User: The target is an Actinomycetes peptide/nickel transport system ATP-binding protein: MSGPGGLSDEPGERGAEPLLRGRGLTRTFTLPRRSPFQPGPVRHALVDADLDVGAGESVALIGESGSGKSTLVRLLLALDSPSAGSVTFDGRPVAPGRAAGLRWFRRQTGVVLQDPYSSLDPRMLVGDTVAEPLRHLGVPGDHPAMVGDVLERVGLARGDAERWPHELSGGQRQRVALARAVVHGPRLLVGDEPMSALDVTVRAQILGLLQELRDDLGLSLLLVSHDIGLVQHLADRVAVLRDGSIVEQGATDDVLRRPRHPYTRSLVAAVPTID

The starting design is a 72-residue minibinder: MDYELTEDEKEELYAYFYTMFVKPSEESKKLYFKLRNYDEITYKEAKDFFDKQGNEELKEIFENIIKYNREE

In silico complex, binder last:
Amino acid sequence: MSGPGGLSDEPGERGAEPLLRGRGLTRTFTLPRRSPFQPGPVRHALVDADLDVGAGESVALIGESGSGKSTLVRLLLALDSPSAGSVTFDGRPVAPGRAAGLRWFRRQTGVVLQDPYSSLDPRMLVGDTVAEPLRHLGVPGDHPAMVGDVLERVGLARGDAERWPHELSGGQRQRVALARAVVHGPRLLVGDEPMSALDVTVRAQILGLLQELRDDLGLSLLLVSHDIGLVQHLADRVAVLRDGSIVEQGATDDVLRRPRHPYTRSLVAAVPTID
Amino acid sequence: MDYELTEDEKEELYAYFYTMFVKPSEESKKLYFKLRNYDEITYKEAKDFFDKQGNEELKEIFENIIKYNREE
Repeated sequence: MSGPGGLSDEPGERGAEPLLRGRGLTRTFTLPRRSPFQPGPVRHALVDADLDVGAGESVALIGESGSGKSTLVRLLLALDSPSAGSVTFDGRPVAPGRAAGLRWFRRQTGVVLQDPYSSLDPRMLVGDTVAEPLRHLGVPGDHPAMVGDVLERVGLARGDAERWPHELSGGQRQRVALARAVVHGPRLLVGDEPMSALDVTVRAQILGLLQELRDDLGLSLLLVSHDIGLVQHLADRVAVLRDGSIVEQGATDDVLRRPRHPYTRSLVAAVPTID
Repeated sequence: MDYELTEDEKEELYAYFYTMFVKPSEESKKLYFKLRNYDEITYKEAKDFFDKQGNEELKEIFENIIKYNREE
């Protein structure tokens, strides 16, 4: 095939910078030794992984348990330090360090977890839970008003701030988790299996809510999921992770309908899919 | 040597729990609520929690959080 005979070193590389950029991300761990006569084995959790998330773009990260998804997300969120490679956010280098030096980045990111029932403190009112990022990140302003506003944005009533988690349905708890994830105004929302604990009808509602939040708030999304339905309807691009390597990535339709890597074909074939 | 974690150490540890990469348990909830409430937490208290997870990756990550928030 034709080679790239005119690769441009154009001056626009700064202007085309993705919102979140991971380059050459590598992470190794030394595990406990099994024998006094051998050094502990080395686990290569990630090997030379590249991943971008553009402004307003949704990217899905898929793969089996143990493929390196959590490791990659921790590196991208500066919760762990890569053994090699780097992360930038909006062109600024990001790395673990002092909390004060990272607060600007922490204010730019929100996280939605797979099981909101497990993540909500049953001894806290909904409003106090949603306000947590505002307190910890030192966000200025009228926190009760900000909580009320975001509760309405996720389809709850402002008065729901006075309710306890056990008074909520699973779908309402997920809406609270989303409110908590966006109350401080991040540009990037990271979801870790955000709908896996929900029934099919509630999933459709939450999918619609995620689409609305993306559109209304201009959010970029990074979604860790094996739910092809979610990926199919929400992600612009898909990255497939296996044994610490990104084995395939591209536009969602290309990856799901025309997978090139055998592992990707296996994942897609195992799921009732597409339309 | 035991000591009380600094506010910076607690803030980064809280960000880690806030993202929920640690499996929920009664022990993890207890530590999480202390972090969230700005309660005093000792290094040994936090280290014992991470050591009990049986996960070498989490142990290393915890020690790095402490290291980065105590050094330049």

Where do they meet?

Model: The binder's first helix and the following loop run from target Ala99 to a nonpolar patch around target Leu79, Val111 and Leu113. Helix 2 lies near target Asp121 and Glu132, while helix 4 reaches from target Phe29 to the Pro96–Arg98 loop. Target arginines are scattered across the site. All structures and outcomes here are computed predictions, without experimental confirmation.

User: How does the first trial, Met20Trp in the loop after helix 1, fare?

Model: It is predicted to be tolerated, with no real change in rank, so the parent sequence, meaning the best design so far, stays the same. The methionine rests against target Leu113, whereas the tryptophan lies against target Arg74. Binder Tyr18 gains a hydrogen bond to the backbone of target Arg180, but binder Asp8, Glu12 and Phe21 lose some packing. These changes may offset one another.

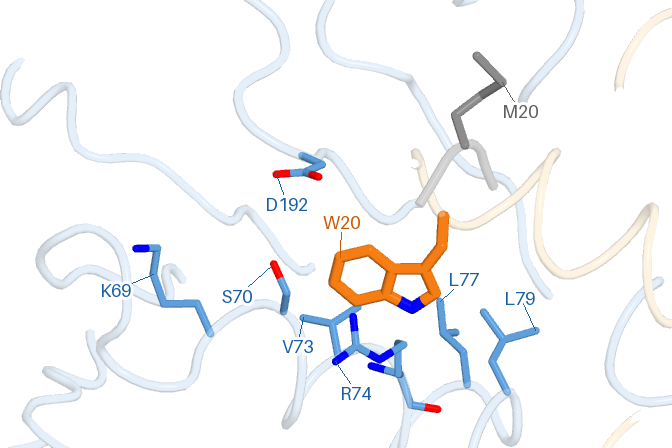
Met20Trp is shown with the old side chain in gray, the new one in orange and target residues, including Val73, Arg74 and Leu79, in blue. Here and below, any dashes link polar atoms that lie close in one sampled model; a bond that most other predictions lack is treated as absent in the text.

User: What about Ala15Lys in helix 1 together with Glu60Asp in helix 4?

Model: The pair is predicted to be severely damaging and is dropped. In the parent sequence, Ala15 sits against target Arg106, while Glu60 forms a salt bridge with target Arg27 and touches target Phe29. The variant cannot be placed reliably, so its contacts are unknown. A long, positive lysine might crowd and repel Arg106, and the shorter aspartate might not reach Arg27, but neither edit can be blamed individually.

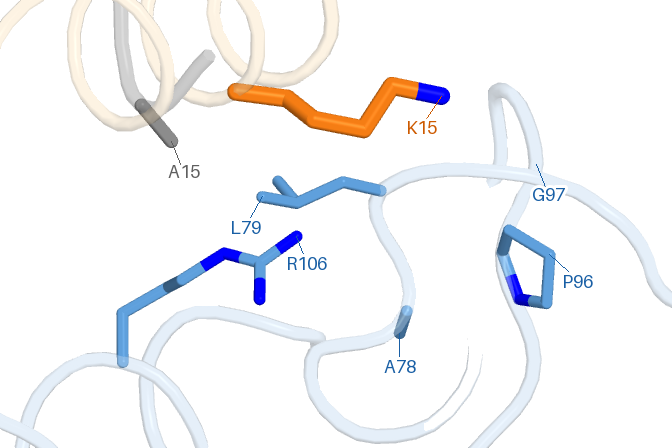
Ala15Lys is shown with target Leu79, Pro96, Gly97 and Arg106.

User: What does Glu57Tyr do in helix 4?

Model: It ranks lower and is not kept. The glutamate lies against target Phe29 and forms salt bridges with target Arg43 and Arg74. No dependable bound arrangement emerges for the variant, but a neutral tyrosine cannot replace that charge pairing, which plausibly explains the decline.

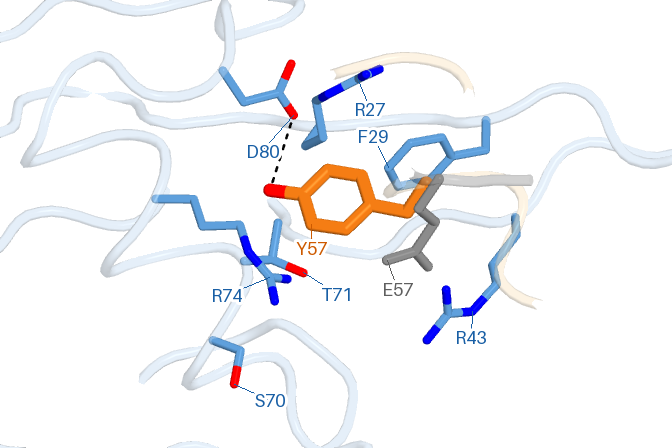
Glu57Tyr is shown with target Phe29, Arg43 and Arg74.

User: And Met20Asn, back in the loop?

Model: This edit is expected to leave affinity essentially unchanged, and the parent sequence stands. Asparagine only grazes target Leu113, where methionine packs. Binder Tyr16 also loses contact with target Arg74, and binder Tyr32 loses its hydrogen bond to target Arg180. Since both a bulky aromatic and a small polar residue are tolerated, the methionine probably contributes little.

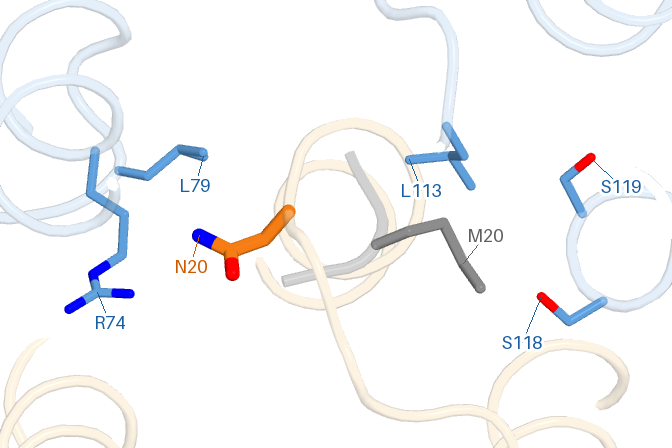
Met20Asn is shown with target Arg74, Leu113 and Ser118.

User: How does Glu12Asn in helix 1 compare?

Model: It is expected to enhance affinity greatly, and the variant becomes the parent sequence. Glutamate touches target Ala99 and forms a salt bridge with target Arg106. Asparagine keeps the Ala99 contact, gives up the bridge and hydrogen-bonds to the backbone of target Gly97. Nearby, binder Asp8 trades its salt bridge with target Arg98 for a hydrogen bond to the backbone of target Ala99.

Unlike a carboxylate, an amide can donate a hydrogen bond to a backbone carbonyl. That may seat the helix better than salt bridges do, since exposed charges can be satisfied by water.

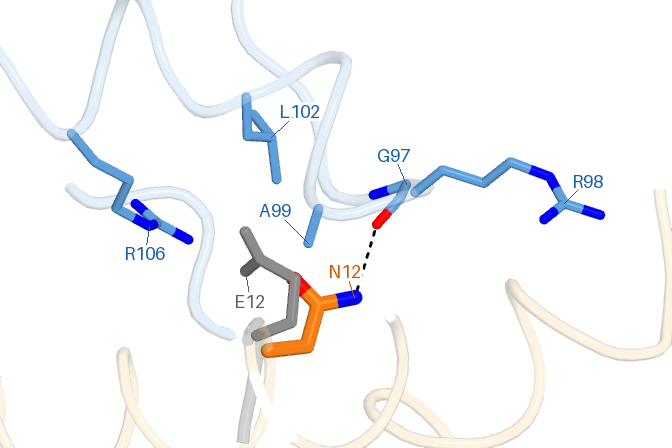
Glu12Asn is shown with target Gly97, Arg98, Ala99 and Arg106.

User: What happens with Tyr38Ala, in the loop after helix 2, plus Ile61Lys in helix 4?

Model: The variant ranks far lower, and both edits are discarded. In the parent sequence, Tyr38 leans on target His136, and Ile61 nestles among target Phe29, Arg74 and Asp80. The new complex is too uncertain to read contacts from. Alanine removes an aromatic surface and lysine could bring positive charge close to Arg74, so either or both may be responsible.

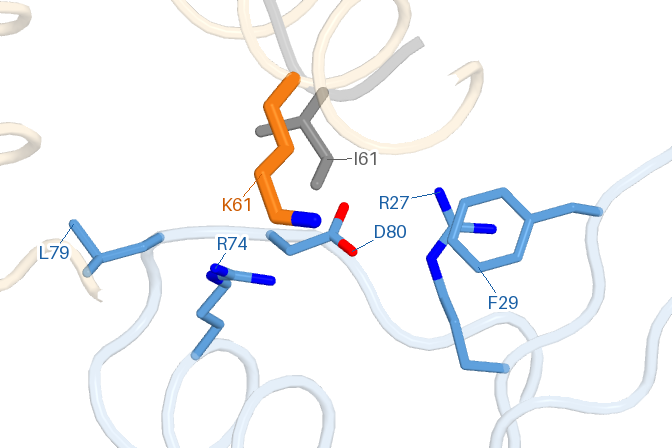
Ile61Lys is shown with target Phe29, Arg74 and Asp80.

User: And Ile61Trp by itself?

Model: A large reduction in affinity is expected, so isoleucine stays. Tryptophan still meets target Asp80 and adds a hydrogen bond to the backbone of target Leu79, but it loses the isoleucine's packing against target Phe29 and Arg74. The position seems to suit a compact nonpolar side chain, which would also fit the lysine trial.

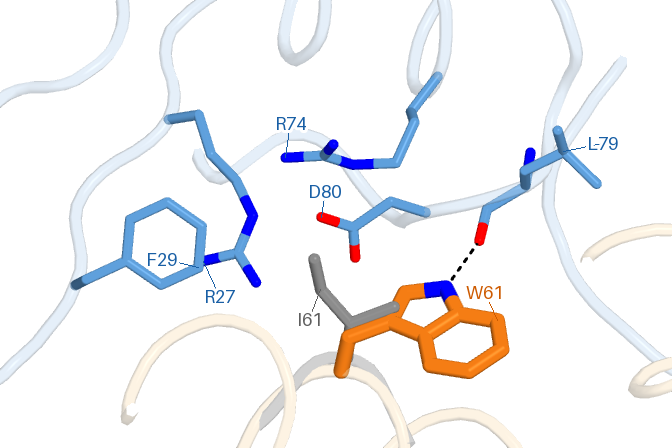
Ile61Trp is shown with target Phe29, Arg74, Leu79 and Asp80.

User: What is the prediction for Asn12Lys?

Model: It is predicted to be highly damaging and is set aside. Asparagine bonds to the backbone of target Gly97 and touches target Ala99, whereas the lysine variant has no trustworthy placement. Lysine can donate hydrogen bonds too, but it may be too long for this geometry, and target Arg98 and Arg106 may repel its charge.

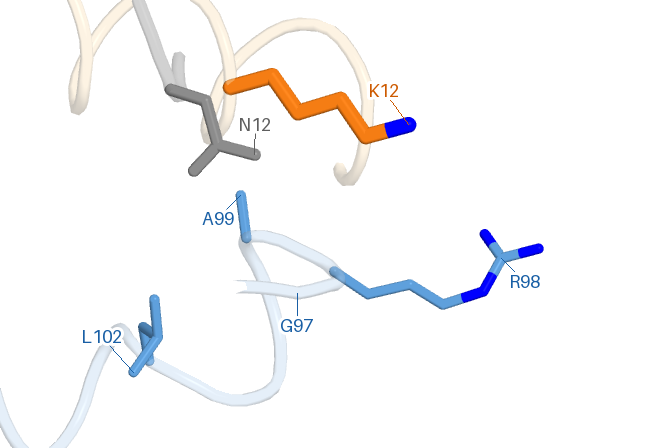
Asn12Lys is shown with target Gly97, Arg98 and Ala99.

User: How about Asn12Asp with Tyr18Gln, both in helix 1?

Model: Together they rank lower, leaving the parent sequence unchanged. Aspartate keeps the contact with target Ala99 but loses the bond to target Gly97. Binder Tyr18 lies against target Pro133 and Arg180 and bonds to the latter's backbone, while glutamine sits against target Val111 and Leu113 instead. Binder Asp8 also exchanges its bond to the Ala99 backbone for a salt bridge with target Arg103. Losing the amide donor or the aromatic ring could matter, and this trial cannot separate them.

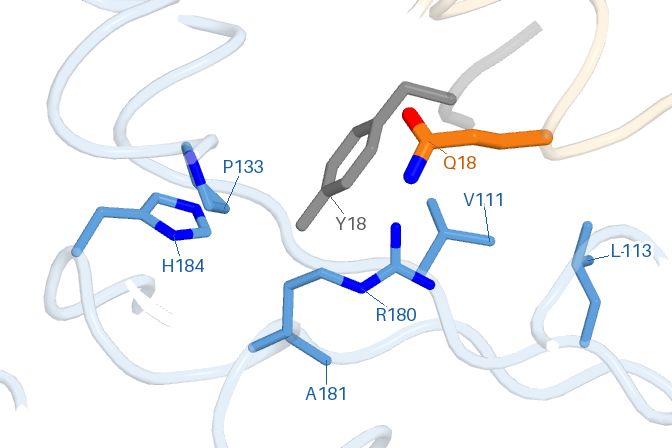
Tyr18Gln is shown with target Val111, Leu113, Pro133 and Arg180.

User: What about Asn69Tyr, near the end of helix 4?

Model: It is expected to reduce affinity sharply and is not retained. Asparagine only brushes target Arg98. Tyrosine packs against it and hydrogen-bonds to the backbone of target Gly97 and Ala99. However, binder Asp8 loses its own bond to Ala99, and binder Arg36 comes close to the like-charged target Arg180. The local gains do not explain the result, though tyrosine may compete with helix 1 for the same stretch of backbone.

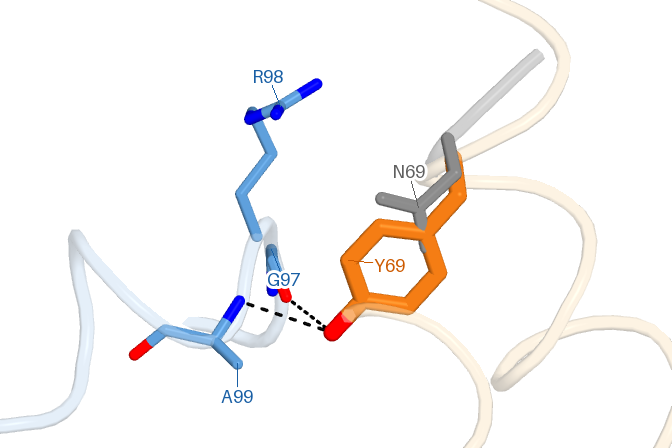
Asn69Tyr is shown with target Gly97, Arg98 and Ala99.

User: How does Phe33Ser in helix 2 fare?

Model: It is predicted to be advantageous and joins the parent sequence. Phenylalanine rests against target Asp121, while serine makes only glancing contact with target Arg123. Binder Tyr38 gains a hydrogen bond to target His136. A small polar side chain may suit this charged surface better than a hydrophobic ring.

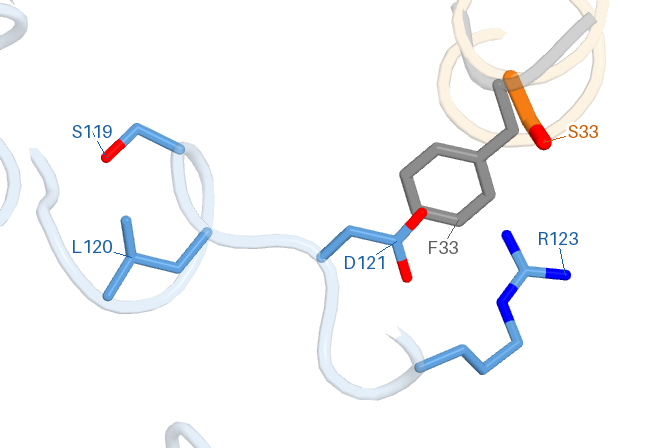
Phe33Ser is shown with target Asp121 and Arg123.

User: And Tyr16Leu with Met20Gly, in helix 1 and the loop beyond it?

Model: This pair ranks higher, and both edits are carried forward. In the parent sequence, Tyr16 now lies against target Leu79 and Met20 against target Arg74. Afterward, leucine just skims Leu79 and glycine scarcely reaches target Leu113. Binder Asn12 gains a hydrogen bond to target Arg106 and binder Phe21 gains contact with target Ser70, although binder Tyr38, Asn64 and Tyr68 lose hydrogen bonds. Removing bulk may let neighboring residues settle better, but the credit belongs to the pair.

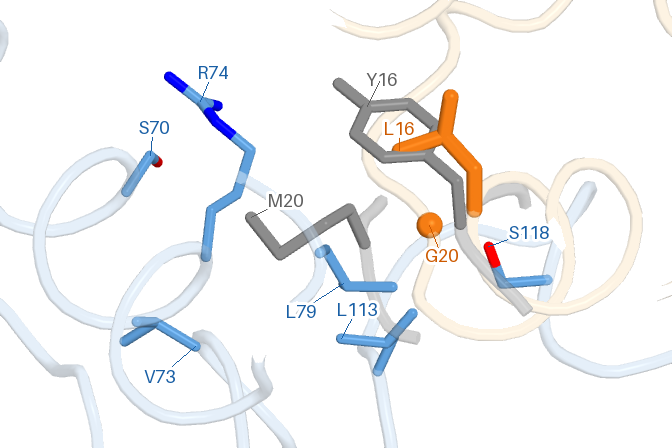
Tyr16Leu and Met20Gly are shown with target Ser70, Arg74, Leu79 and Leu113.

User: What does Glu60Trp do?

Model: It is predicted to be tolerated, with no clear gain, so glutamate remains. The salt bridge to target Arg27 and the packing against target Phe29 give way to a faint contact with Arg27. Binder Tyr18 gains a bond to the backbone of target Val111 and loses contact with target Pro133. The bridge appears dispensable, which hints, without proving it, that Ala15Lys is the costlier partner of Glu60Asp.

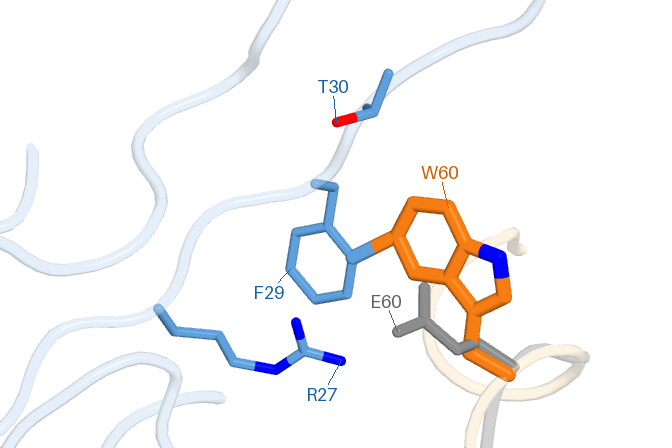
Glu60Trp is shown with target Arg27, Phe29 and Thr30.

User: What about Asn12Asp alone?

Model: The edit is predicted to be damaging, and asparagine is kept. Aspartate still touches target Ala99 but lacks the hydrogen bonds to target Gly97 and Arg106. Binder Asp8 also loses its bonds to the backbone of target Ala99 and Ala100. Aspartate and asparagine are nearly the same size, so shortness alone seems insufficient. Taken with glutamate and lysine, this suggests a preference for a short, neutral hydrogen-bond donor.

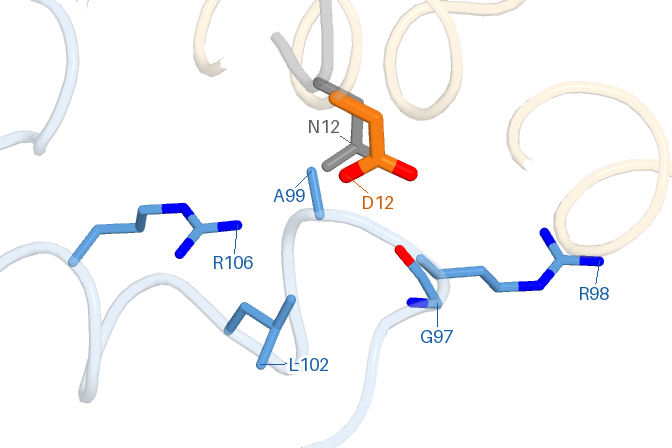
Asn12Asp is shown with target Gly97, Ala99 and Arg106.

User: How does Glu11Tyr in helix 1 compare?

Model: It ranks much lower and is rejected. Glutamate touches target Ala99 and forms a salt bridge with target Arg103. Tyrosine spreads over target Ala99, Arg106 and His136, but the bridge disappears, as do the bonds from binder Asp8 to the target backbone. Broader packing apparently cannot make up for those polar interactions.

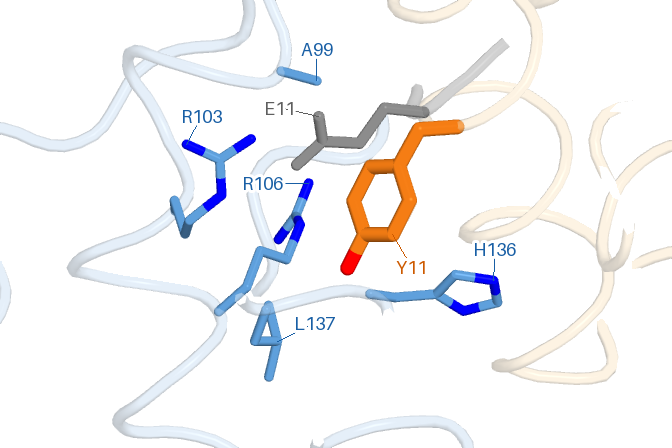
Glu11Tyr is shown with target Ala99, Arg103, Arg106 and His136.

User: And Asp8Tyr, a helical turn earlier?

Model: It is expected to reduce affinity, so the parent sequence holds. Aspartate fits against target Arg98 and Ala99 and bonds to the backbone of target Ala99 and Ala100, whereas tyrosine only rests on target Gly101. Binder Asn12 loses its bond to target Gly97, and both it and binder Glu11 lose contact with Ala99. A small carboxylate suits the exposed backbone NH groups at the start of a helix, and a bulky ring probably disrupts that fit.

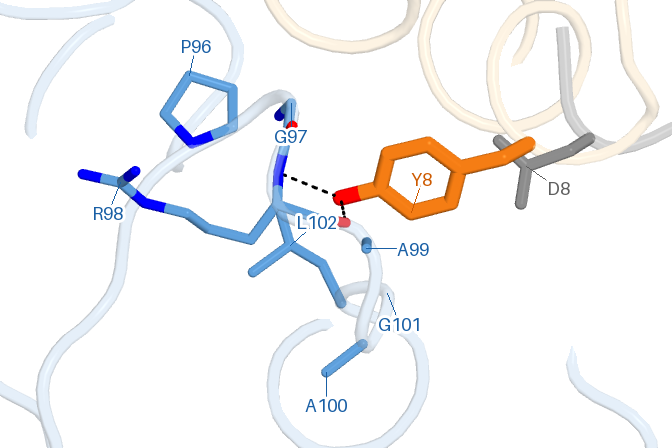
Asp8Tyr is shown with target Arg98, Ala99, Ala100 and Gly101.

User: Which design is best overall?

Model: The variant carrying Glu12Asn, Tyr16Leu, Met20Gly and Phe33Ser ranks far higher than the start and has a confidently predicted interface. Its sequence is: MDYELTEDEKENLYALFYTGFVKPSEESKKLYSKLRNYDEITYKEAKDFFDKQGNEELKEIFENIIKYNREE

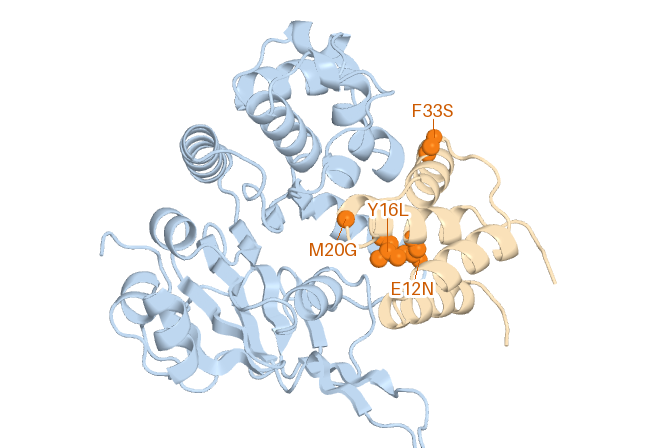
The final complex is shown with the target in pale blue, the binder in pale orange and the side chains that differ from the start as orange spheres.

User: What does this target want from a binder?

Model: The predictions favor a precise polar fit between helix 1 and the target segment from Gly97 to Arg106. That means a short acid at binder position 8 and a neutral amide at 12 to bond with the target backbone, plus a glutamate at 11 facing target Arg103. On helix 4, they favor an acid at 57 for target Arg43 and Arg74, and a compact nonpolar residue at 61.

Binder Tyr14, Thr19, Phe21, Arg36 and Tyr68 also line the interface but are never varied. Binder Ala15, Tyr18 and Tyr38 change only in paired edits, so the case for keeping the first small and the others aromatic is tentative. Binder positions 20 and 60 are more permissive, serine is preferred to phenylalanine at 33, and smaller residues at 16 and 20 are favored together.

The predictions argue against a charge at binder position 12 and against bulky aromatics at 8, 11, 57, 61 or 69, even where the ring makes new contacts of its own.